The target is a bacterial acyl carrier protein, with the sequence: MSQDVLAKLIDVASQHFKVDRTTLTPETDFFKELGINSFQALSLLSEIEKKFSIEIPDYELQGVNTFNQLAEVISSRIG

The starting binder is an antibody Fv, its heavy (H:) and light (L:) chains each numbered sequentially: VH: QITLKESGPTLVKPTQTLTLTCTFSGFSLNTIFVSLSWIRQPPGKALEWLALIDRNPVIPNNPSLKSRLTVTKDTSKNQVVLTMTNMDPVDTATYYCARLRSRHKYAYWGQGTLVTVSS VL: DIQMTQSPSSLSTSVGDRVTITCRASQGVSNYLAWYQQKPGKAPKLLIYEADDLHSGVASRFSGSGSGTDFTFTISSLQPEDVATYFCQQTYDVGATFGQGTKLEIK

A model of the two together, with the target as the first chain:
Amino acid sequence: MSQDVLAKLIDVASQHFKVDRTTLTPETDFFKELGINSFQALSLLSEIEKKFSIEIPDYELQGVNTFNQLAEVISSRIG
Amino acid sequence: QITLKESGPTLVKPTQTLTLTCTFSGFSLNTIFVSLSWIRQPPGKALEWLALIDRNPVIPNNPSLKSRLTVTKDTSKNQVVLTMTNMDPVDTATYYCARLRSRHKYAYWGQGTLVTVSS
Amino acid sequence: DIQMTQSPSSLSTSVGDRVTITCRASQGVSNYLAWYQQKPGKAPKLLIYEADDLHSGVASRFSGSGSGTDFTFTISSLQPEDVATYFCQQTYDVGATFGQGTKLEIK
Repeated sequence: MSQDVLAKLIDVASQHFKVDRTTLTPETDFFKELGINSFQALSLLSEIEKKFSIEIPDYELQGVNTFNQLAEVISSRIG
Repeated sequence: QITLKESGPTLVKPTQTLTLTCTFSGFSLNTIFVSLSWIRQPPGKALEWLALIDRNPVIPNNPSLKSRLTVTKDTSKNQVVLTMTNMDPVDTATYYCARLRSRHKYAYWGQGTLVTVSS
Repeated sequence: DIQMTQSPSSLSTSVGDRVTITCRASQGVSNYLAWYQQKPGKAPKLLIYEADDLHSGVASRFSGSGSGTDFTFTISSLQPEDVATYFCQQTYDVGATFGQGTKLEIK
């Protein structure tokens, strides 16, 4: 998995949710630790798909809970 | 492959509690960034969003109906249940469940179920 | 709660005409605005999402534009099968409110 993808992902999330980047780790769980509502989460996914020019099918998101896991899915699609 | 279907009573008397079930297939609510909404439409009127349900345990719902709405889910059965208390004739509507995903779109809807509230 | 105001409430025009429907939000919703078509007895059908993106399988005569508070939906050349009610919806914030609809008929 590319460290560039993970770093970009955390940066996008930090800016999108207006949280301190240093509070986000590869193991941060999106819902349990960020206190965001479902619309905020969907907006983030929309920004991620645009940022990386990808469309992630629901099947590949099964079991994804953390930034590290999501970065792995993104890395596999951008090749 | 993605399907949603609403089920439950079609006739309810005023003051009774309505319970509707949405049964879905082709996706899981345990997937991050996938959600369901309950949406209703009174005859001849605008669509009204009721609640959004995803893997997040906090369920946002329509604040004008907040005290009357309860939404629960059974992810093992791919079911979401809407409960509305103290039904009134103004609650007569077609009730839909719909899937929301990235890019803020409702591309998949159930066929809807008309619920009539009358004496 | 974000209110969505649609105009006009009804419209009667001829096959081949250009149709324009507008939607105004009471506060900014960025580009999180969708347009739906609904025929009697049917669930809404998604046409446009994110203000100007055409949903898969939707005819190219349908289009959308705008951002923030002012949005426009256009049918470039009205066809007989386009008789329906059209709704906008914001998905920016909790409530996900809909416009009241525009009933489109053919003269």

All structures and effects on binding described here are predicted by computation, and none has been measured in the laboratory.

The first step, L:V94E, leaves predicted binding about the same, and the starting design remains the baseline. Like valine, the glutamate in CDR-L3 rests against target Phe39 (target residues carry no prefix), and it adds a hydrogen bond to Asn37. That gain may be offset by the loss of the H:Ser102 hydrogen bond to Glu49 and the L:Glu50 salt bridge to Lys50.

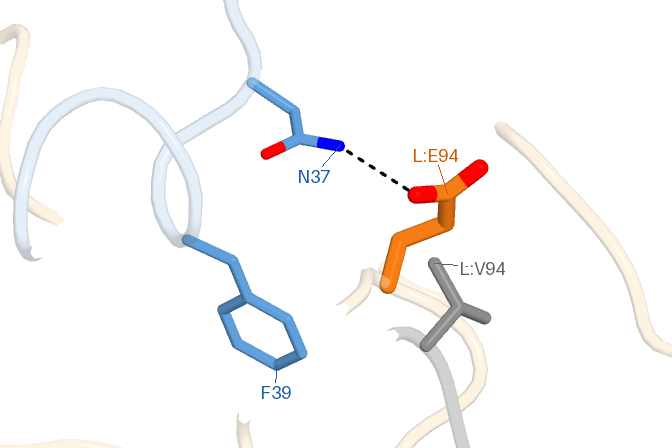
L:V94E beside target Asn37 and Phe39, with the old side chain in gray, the new one in orange and target residues in blue. Throughout, dashed lines are the polar contacts of just the one model drawn; the description keeps to bonds found in a majority of the models.

L:Y32H, in CDR-L1, is computed to be neutral and is not retained. Tyrosine and histidine both only graze Ser43. Elsewhere, H:Arg55 gains a salt bridge to Asp29 while L:Glu50 loses its bridge to Lys50.

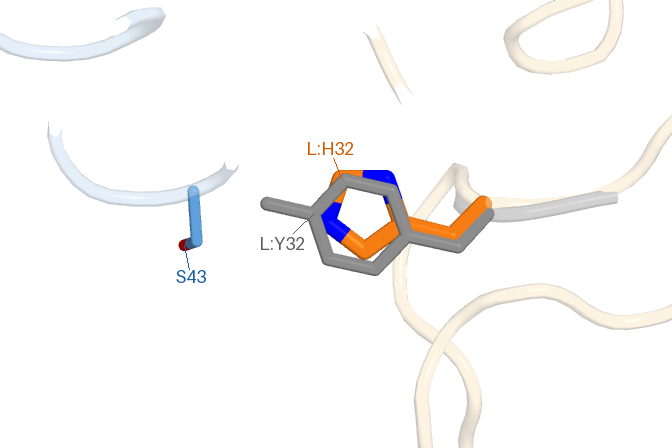
L:Y32H near target Ser43, with the old binder superimposed on the new pose.

With L:V29I, the design is predicted to bind more tightly and becomes the baseline. Neither side chain at this CDR-L1 position stays in contact with the target, so any effect is presumably indirect. In the heavy chain, H:Thr31 gains hydrogen bonds to the backbone of Leu61 and Val64, and H:Ile32 exchanges its contact with Val64 for Ala41.

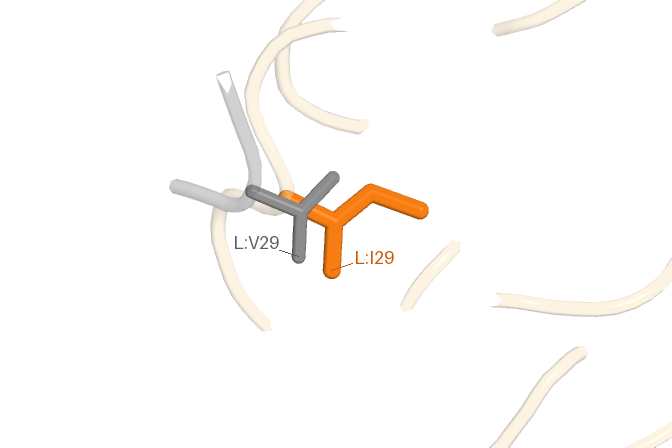
L:V29I, with no target residue near enough to be shown.

The replacement H:A107L is computed to be strongly favorable and is carried forward. This CDR-H3 position has no persistent target contact before or after. The larger leucine may help settle the surrounding loops, since H:Ser28 gains a hydrogen bond to Gln62 and H:Arg101 a salt bridge to Glu55, although H:Arg55 leaves Phe31.

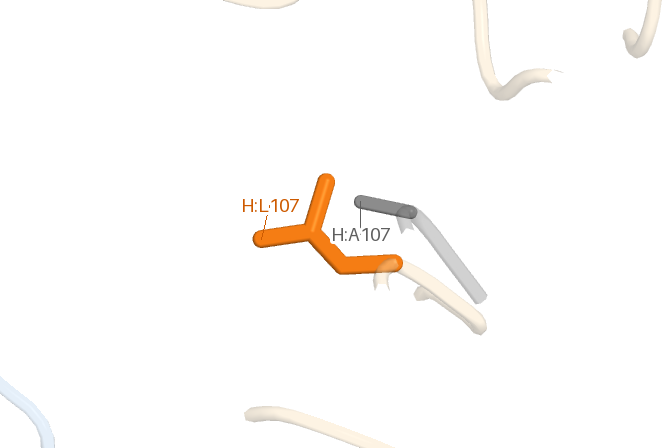
H:A107L, with no target residue within drawing distance.

H:Y108R/L:D93W is predicted to bind much more weakly, so the baseline stands. In CDR-H3, H:Tyr108 donates a hydrogen bond to Asp58, whereas arginine finds no lasting partner despite its complementary charge. Hydrogen bonds from H:Ser28 to Gln62 and from H:Asn30 to Gly63 also disappear. In CDR-L3, aspartate and tryptophan alike merely brush Phe39, but the effects of the two replacements cannot be separated.

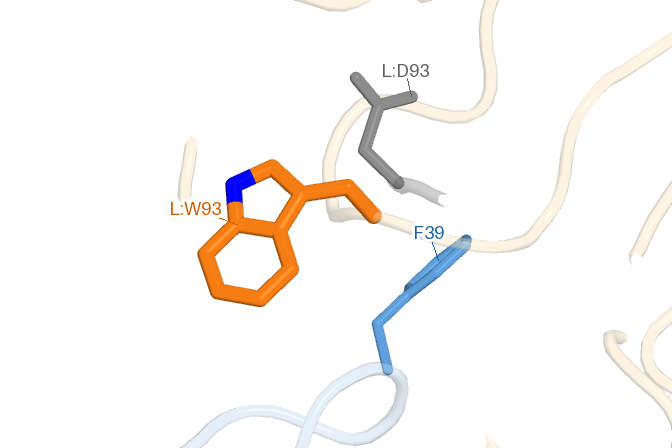
L:D93W near target Phe39.

The next step, H:D54T/H:P60D in CDR-H2, is computed to be highly unfavorable and is set aside. H:Asp54 forms hydrogen bonds with both the side chain and the backbone of Ser38, and threonine loses the backbone bond. H:Asp60 lies against Phe39, where proline only skimmed Asn37. The binder also shifts on the target, gaining contacts with Leu42 but losing the hydrogen bonds from H:Asn30 to Gly63 and Asn65.

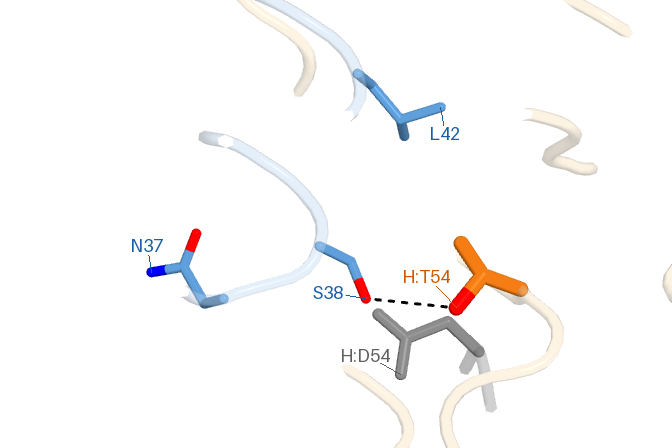
H:D54T with target Asn37, Ser38 and Leu42.

For H:T31H/L:D93W, much weaker binding is predicted, and neither replacement is kept. In CDR-H1, histidine spreads across the stretch from Leu61 to Val64 and bonds to the backbone of Leu61, where threonine bonded to that of Val64. The tryptophan again hardly reaches Phe39, and H:Arg101 loses its salt bridge to Glu55. These contacts do not readily explain so large a decline.

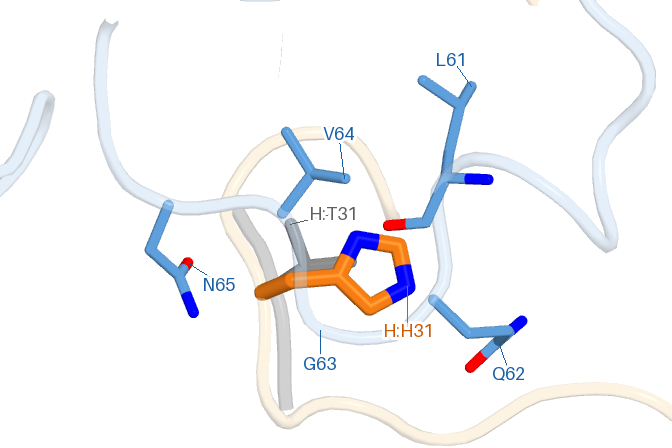
H:T31H along target Leu61, Gln62, Gly63, Val64 and Asn65.

H:F33Q/H:S35D, both in CDR-H1, is computed to be very unfavorable and is discarded. In the baseline, H:Phe33 sits among Phe31, Ala41, Leu42, Leu45, Leu61, Val64 and Leu70, while H:Ser35 hydrogen-bonds to Ser38. The variant cannot be placed reliably on the target, so its contacts are unknown. A polar glutamine is probably a poor substitute for an aromatic ring in this hydrophobic pocket, and the added charge nearby may compound the problem.

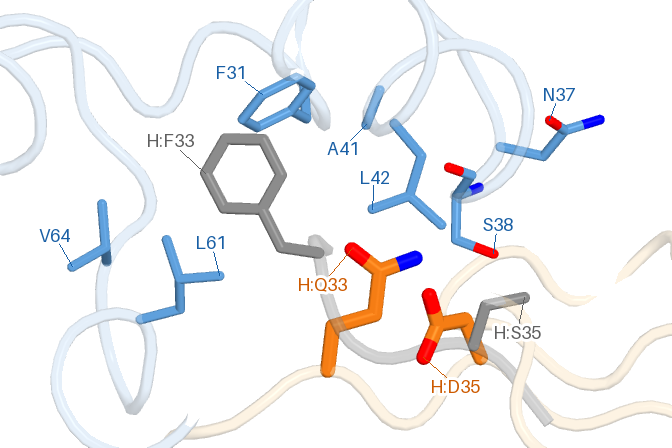
H:F33Q/H:S35D superimposed on the earlier design's pose, among target residues including Phe31, Ser38, Ala41, Leu42, Leu61 and Val64.

In the same loop, H:T31N/H:I32K is predicted to bind more tightly and gives the new baseline. H:Asn31 bonds to the backbone of Asp58 and touches Gln62, replacing the threonine contacts with Leu61, Gly63 and Val64. Like isoleucine, H:Lys32 lies against Phe31, but it bonds to Asn65 through its side chain instead of its backbone. Lysine's hydrocarbon stem and polar tip plausibly suit this pocket rim, though either replacement could supply the gain, which comes despite lost hydrogen bonds from H:Ser28 and H:Asn30.

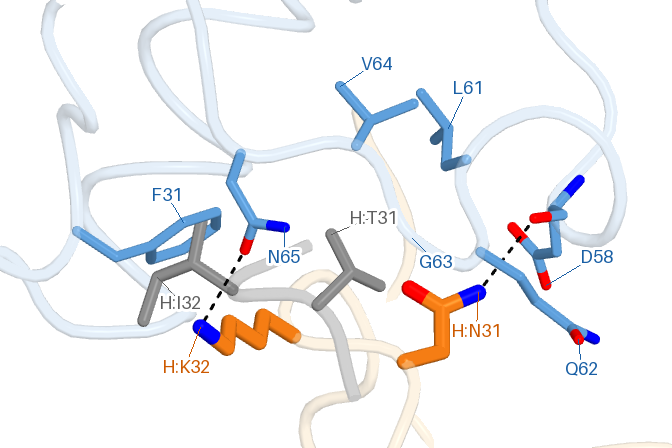
H:T31N/H:I32K with target Phe31, Asp58 and the stretch from Leu61 to Asn65.

H:S102Y, in CDR-H3, is computed to be strongly unfavorable and is dropped. Serine fits against Leu45 and hydrogen-bonds to Glu49. Tyrosine gives up both for a contact with Leu42, and the neighboring H:Arg103 backbone loses its bond to Ser46. The ring seems too large to let the loop lie close to this target helix.

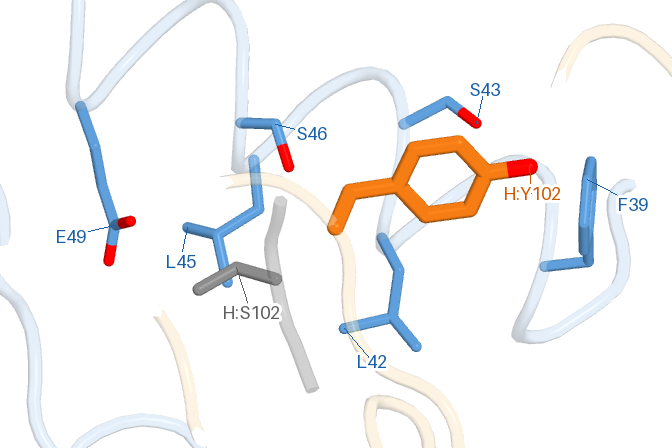
H:S102Y beside target residues including Leu42, Leu45, Ser46 and Glu49.

The variant H:F33L/H:L52D is predicted to bind far more weakly than the baseline, which is retained. Leucine still occupies the pocket of H:Phe33 but no longer reaches Phe30. In CDR-H2, aspartate abandons the contact of H:Leu52 with Phe39 and scarcely meets Ser38. H:Lys32 and H:Ser35 also lose their hydrogen bonds. New contacts from H:Arg99 and H:Arg101 apparently cannot make up for these losses.

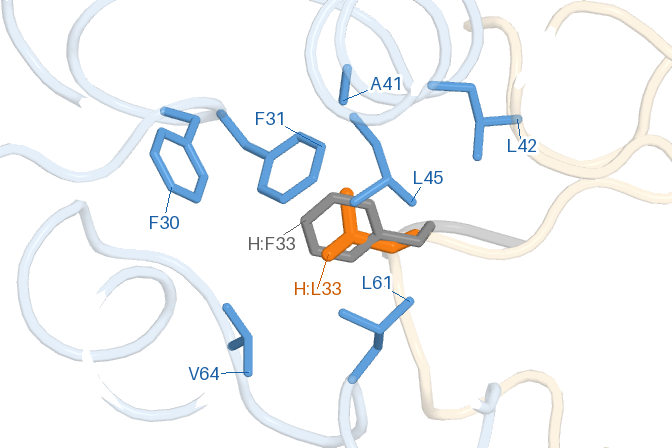
H:F33L among target Phe30, Phe31, Ala41, Leu42, Leu45, Leu61 and Val64.

Made alone, H:N31H is computed to be highly unfavorable and is not adopted. Histidine stays against Gln62, but the hydrogen bond moves from the backbone of Asp58 to that of Gln62. Gains elsewhere, including a salt bridge from H:Lys32 to Asp29, do not compensate. Together with the earlier histidine variant, this suggests that the position prefers a smaller polar side chain.

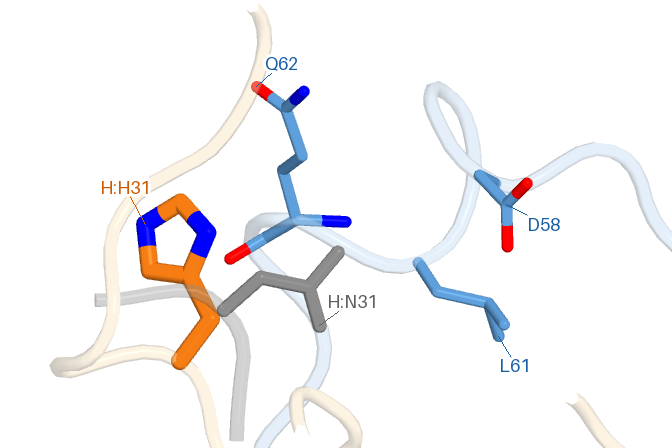
H:N31H with target Asp58, Leu61 and Gln62.

With H:N56M/H:R103Y, predicted binding is much weaker, and the baseline is unchanged. In CDR-H2, methionine cannot reproduce the hydrogen bond from H:Asn56 to the backbone of Ile36 and makes no stable contact. In CDR-H3, tyrosine still touches Ser46 but loses the backbone bond to it, along with arginine's salt bridge to Glu49 and contact with Lys50. Either site could be responsible.

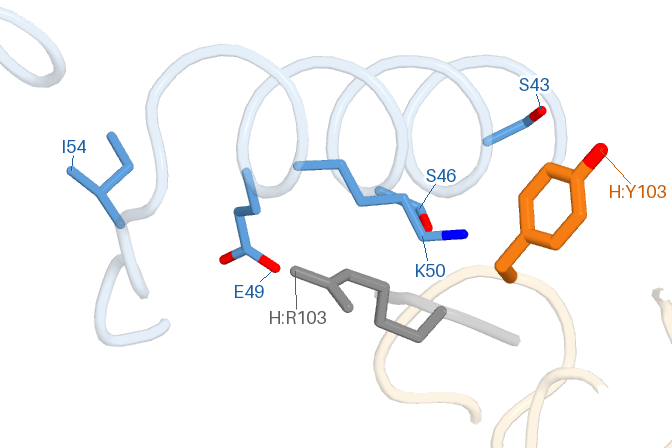
H:R103Y with target Ser43, Ser46, Glu49, Lys50 and Ile54.

The pair H:N56V/H:L100S is computed to be very unfavorable and is left behind. No dependable arrangement of the complex emerges, so only the old contacts can guide interpretation. Valine lacks the amide that bonds to Ile36, and serine removes the hydrophobic surface that H:Leu100, in CDR-H3, presents to Phe39 and Leu42.

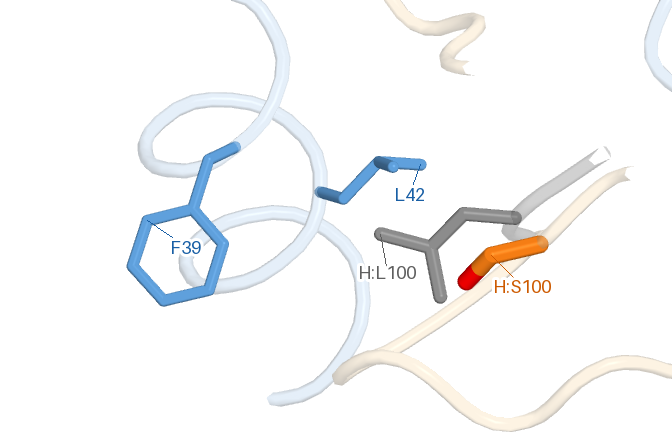
H:L100S with target Phe39 and Leu42.

H:D54E/H:S102T is predicted to bind more weakly and is not carried forward. Glutamate preserves the hydrogen bonds to Ser38 and also touches Asn37, while threonine keeps the contact with Leu45 and the bond to Glu49. H:Arg103 no longer rests against Ser46, but the contacts otherwise explain little. One or both sites may be sensitive to even an extra carbon.

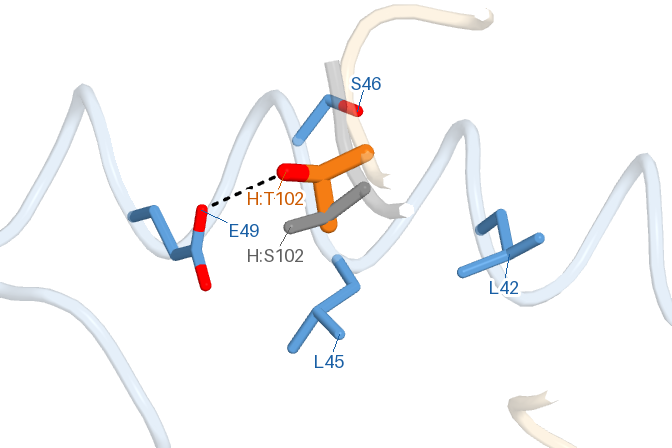
H:S102T with target Leu42, Leu45, Ser46 and Glu49.

The step H:R55F/H:H104L is computed to be favorable, and both replacements enter the baseline. In CDR-H2, H:Arg55 has no sustained target contact at this stage, whereas phenylalanine lies against Phe31 and Asn37. In CDR-H3, leucine keeps histidine's contact with Ser43 and extends to Phe39 and Leu42. Both cover hydrophobic target surface, a likely source of the gain, although their separate shares are unknown.

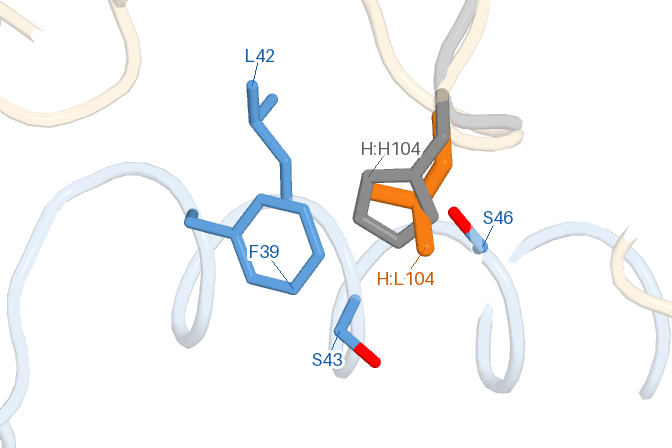
H:H104L with target Phe39, Leu42, Ser43 and Ser46.

H:R101V/H:R103G, in CDR-H3, makes little difference to predicted binding, and the baseline keeps its arginines. H:Arg101 only grazes Leu42, Ile56 and Asp58, and valine is similarly marginal at Leu42. H:Gly103 loses the salt bridge to Glu49 but retains the backbone bond to Ser46. The backbone may therefore matter most here, and the earlier decline with H:N56M/H:R103Y may reflect tyrosine's bulk or the missing asparagine more than the missing charge.

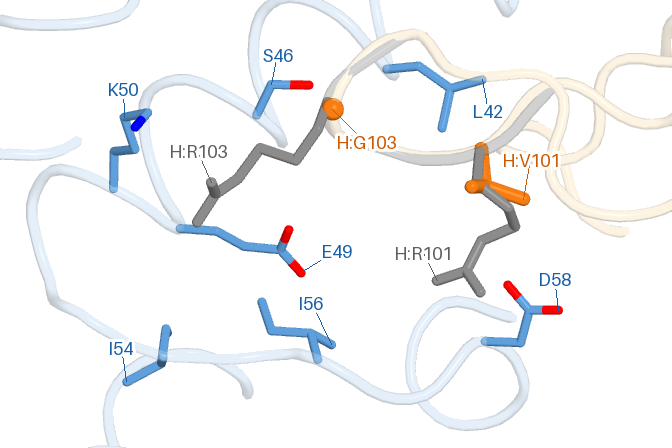
H:R101V/H:R103G near target residues including Leu42, Ser46, Glu49, Ile56 and Asp58.

L:V94M is predicted to bind about as tightly as the baseline and is not taken up. Methionine lies against Phe39 just as valine and glutamate do, which suggests that this CDR-L3 contact tolerates varied chemistry.

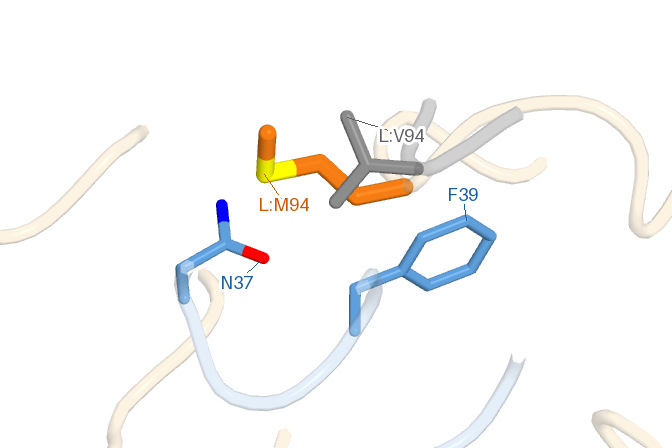
L:V94M beside target Asn37 and Phe39.

The best design overall carries L:V29I, H:A107L, H:T31N/H:I32K and H:R55F/H:H104L. It is predicted to bind much more tightly than the starting design, with a confidently modelled interface. Its sequence is: VH: QITLKESGPTLVKPTQTLTLTCTFSGFSLNNKFVSLSWIRQPPGKALEWLALIDFNPVIPNNPSLKSRLTVTKDTSKNQVVLTMTNMDPVDTATYYCARLRSRLKYLYWGQGTLVTVSS VL: DIQMTQSPSSLSTSVGDRVTITCRASQGISNYLAWYQQKPGKAPKLLIYEADDLHSGVASRFSGSGSGTDFTFTISSLQPEDVATYFCQQTYDVGATFGQGTKLEIK

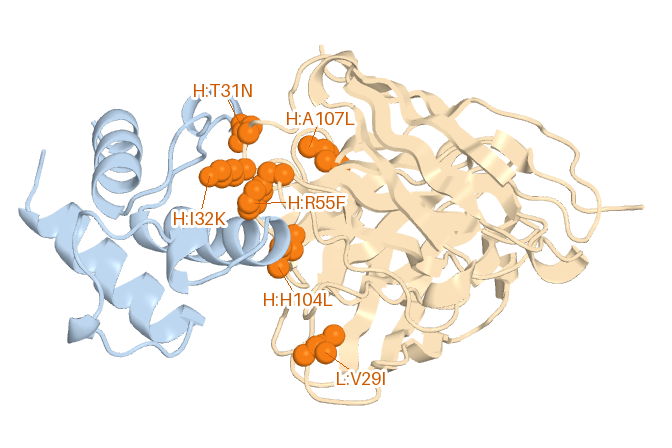
The final complex, with the target in pale blue, the binder in pale orange and side chains that differ from the start as orange spheres.

Against this target, the predictions favor a heavy chain that covers two hydrophobic regions. An aromatic H:Phe33 fills the pocket formed by Phe30, Phe31, Ala41, Leu61 and Val64, with H:Lys32 and H:Phe55 flanking Phe31. H:Leu100 and H:Leu104 cover Phe39 and Leu42, joined at Phe39 by the tolerant L:Val94. Away from direct contact, the larger aliphatic side chains of L:Ile29 and H:Leu107 are each favored in their own right.

Around these regions, the predictions favor compact hydrogen-bonding residues: H:Asn31 at the backbone of Asp58, H:Ser35 and H:Asp54 at Ser38, and H:Ser102 at Glu49, with the H:Arg103 backbone held at Ser46. Salt bridges link H:Arg99 to Asp58, H:Arg103 to Glu49 and L:Glu50 to Lys50, although the latter two are absent in variants with little predicted change. The clearest things to avoid are bulky rings in place of H:Asn31 or H:Ser102. On the less direct evidence of paired replacements, the predictions also disfavor making H:Phe33 smaller or polar, putting polar residues in place of H:Leu52 or H:Leu100, and replacing H:Asp54, H:Asn56 or H:Tyr108.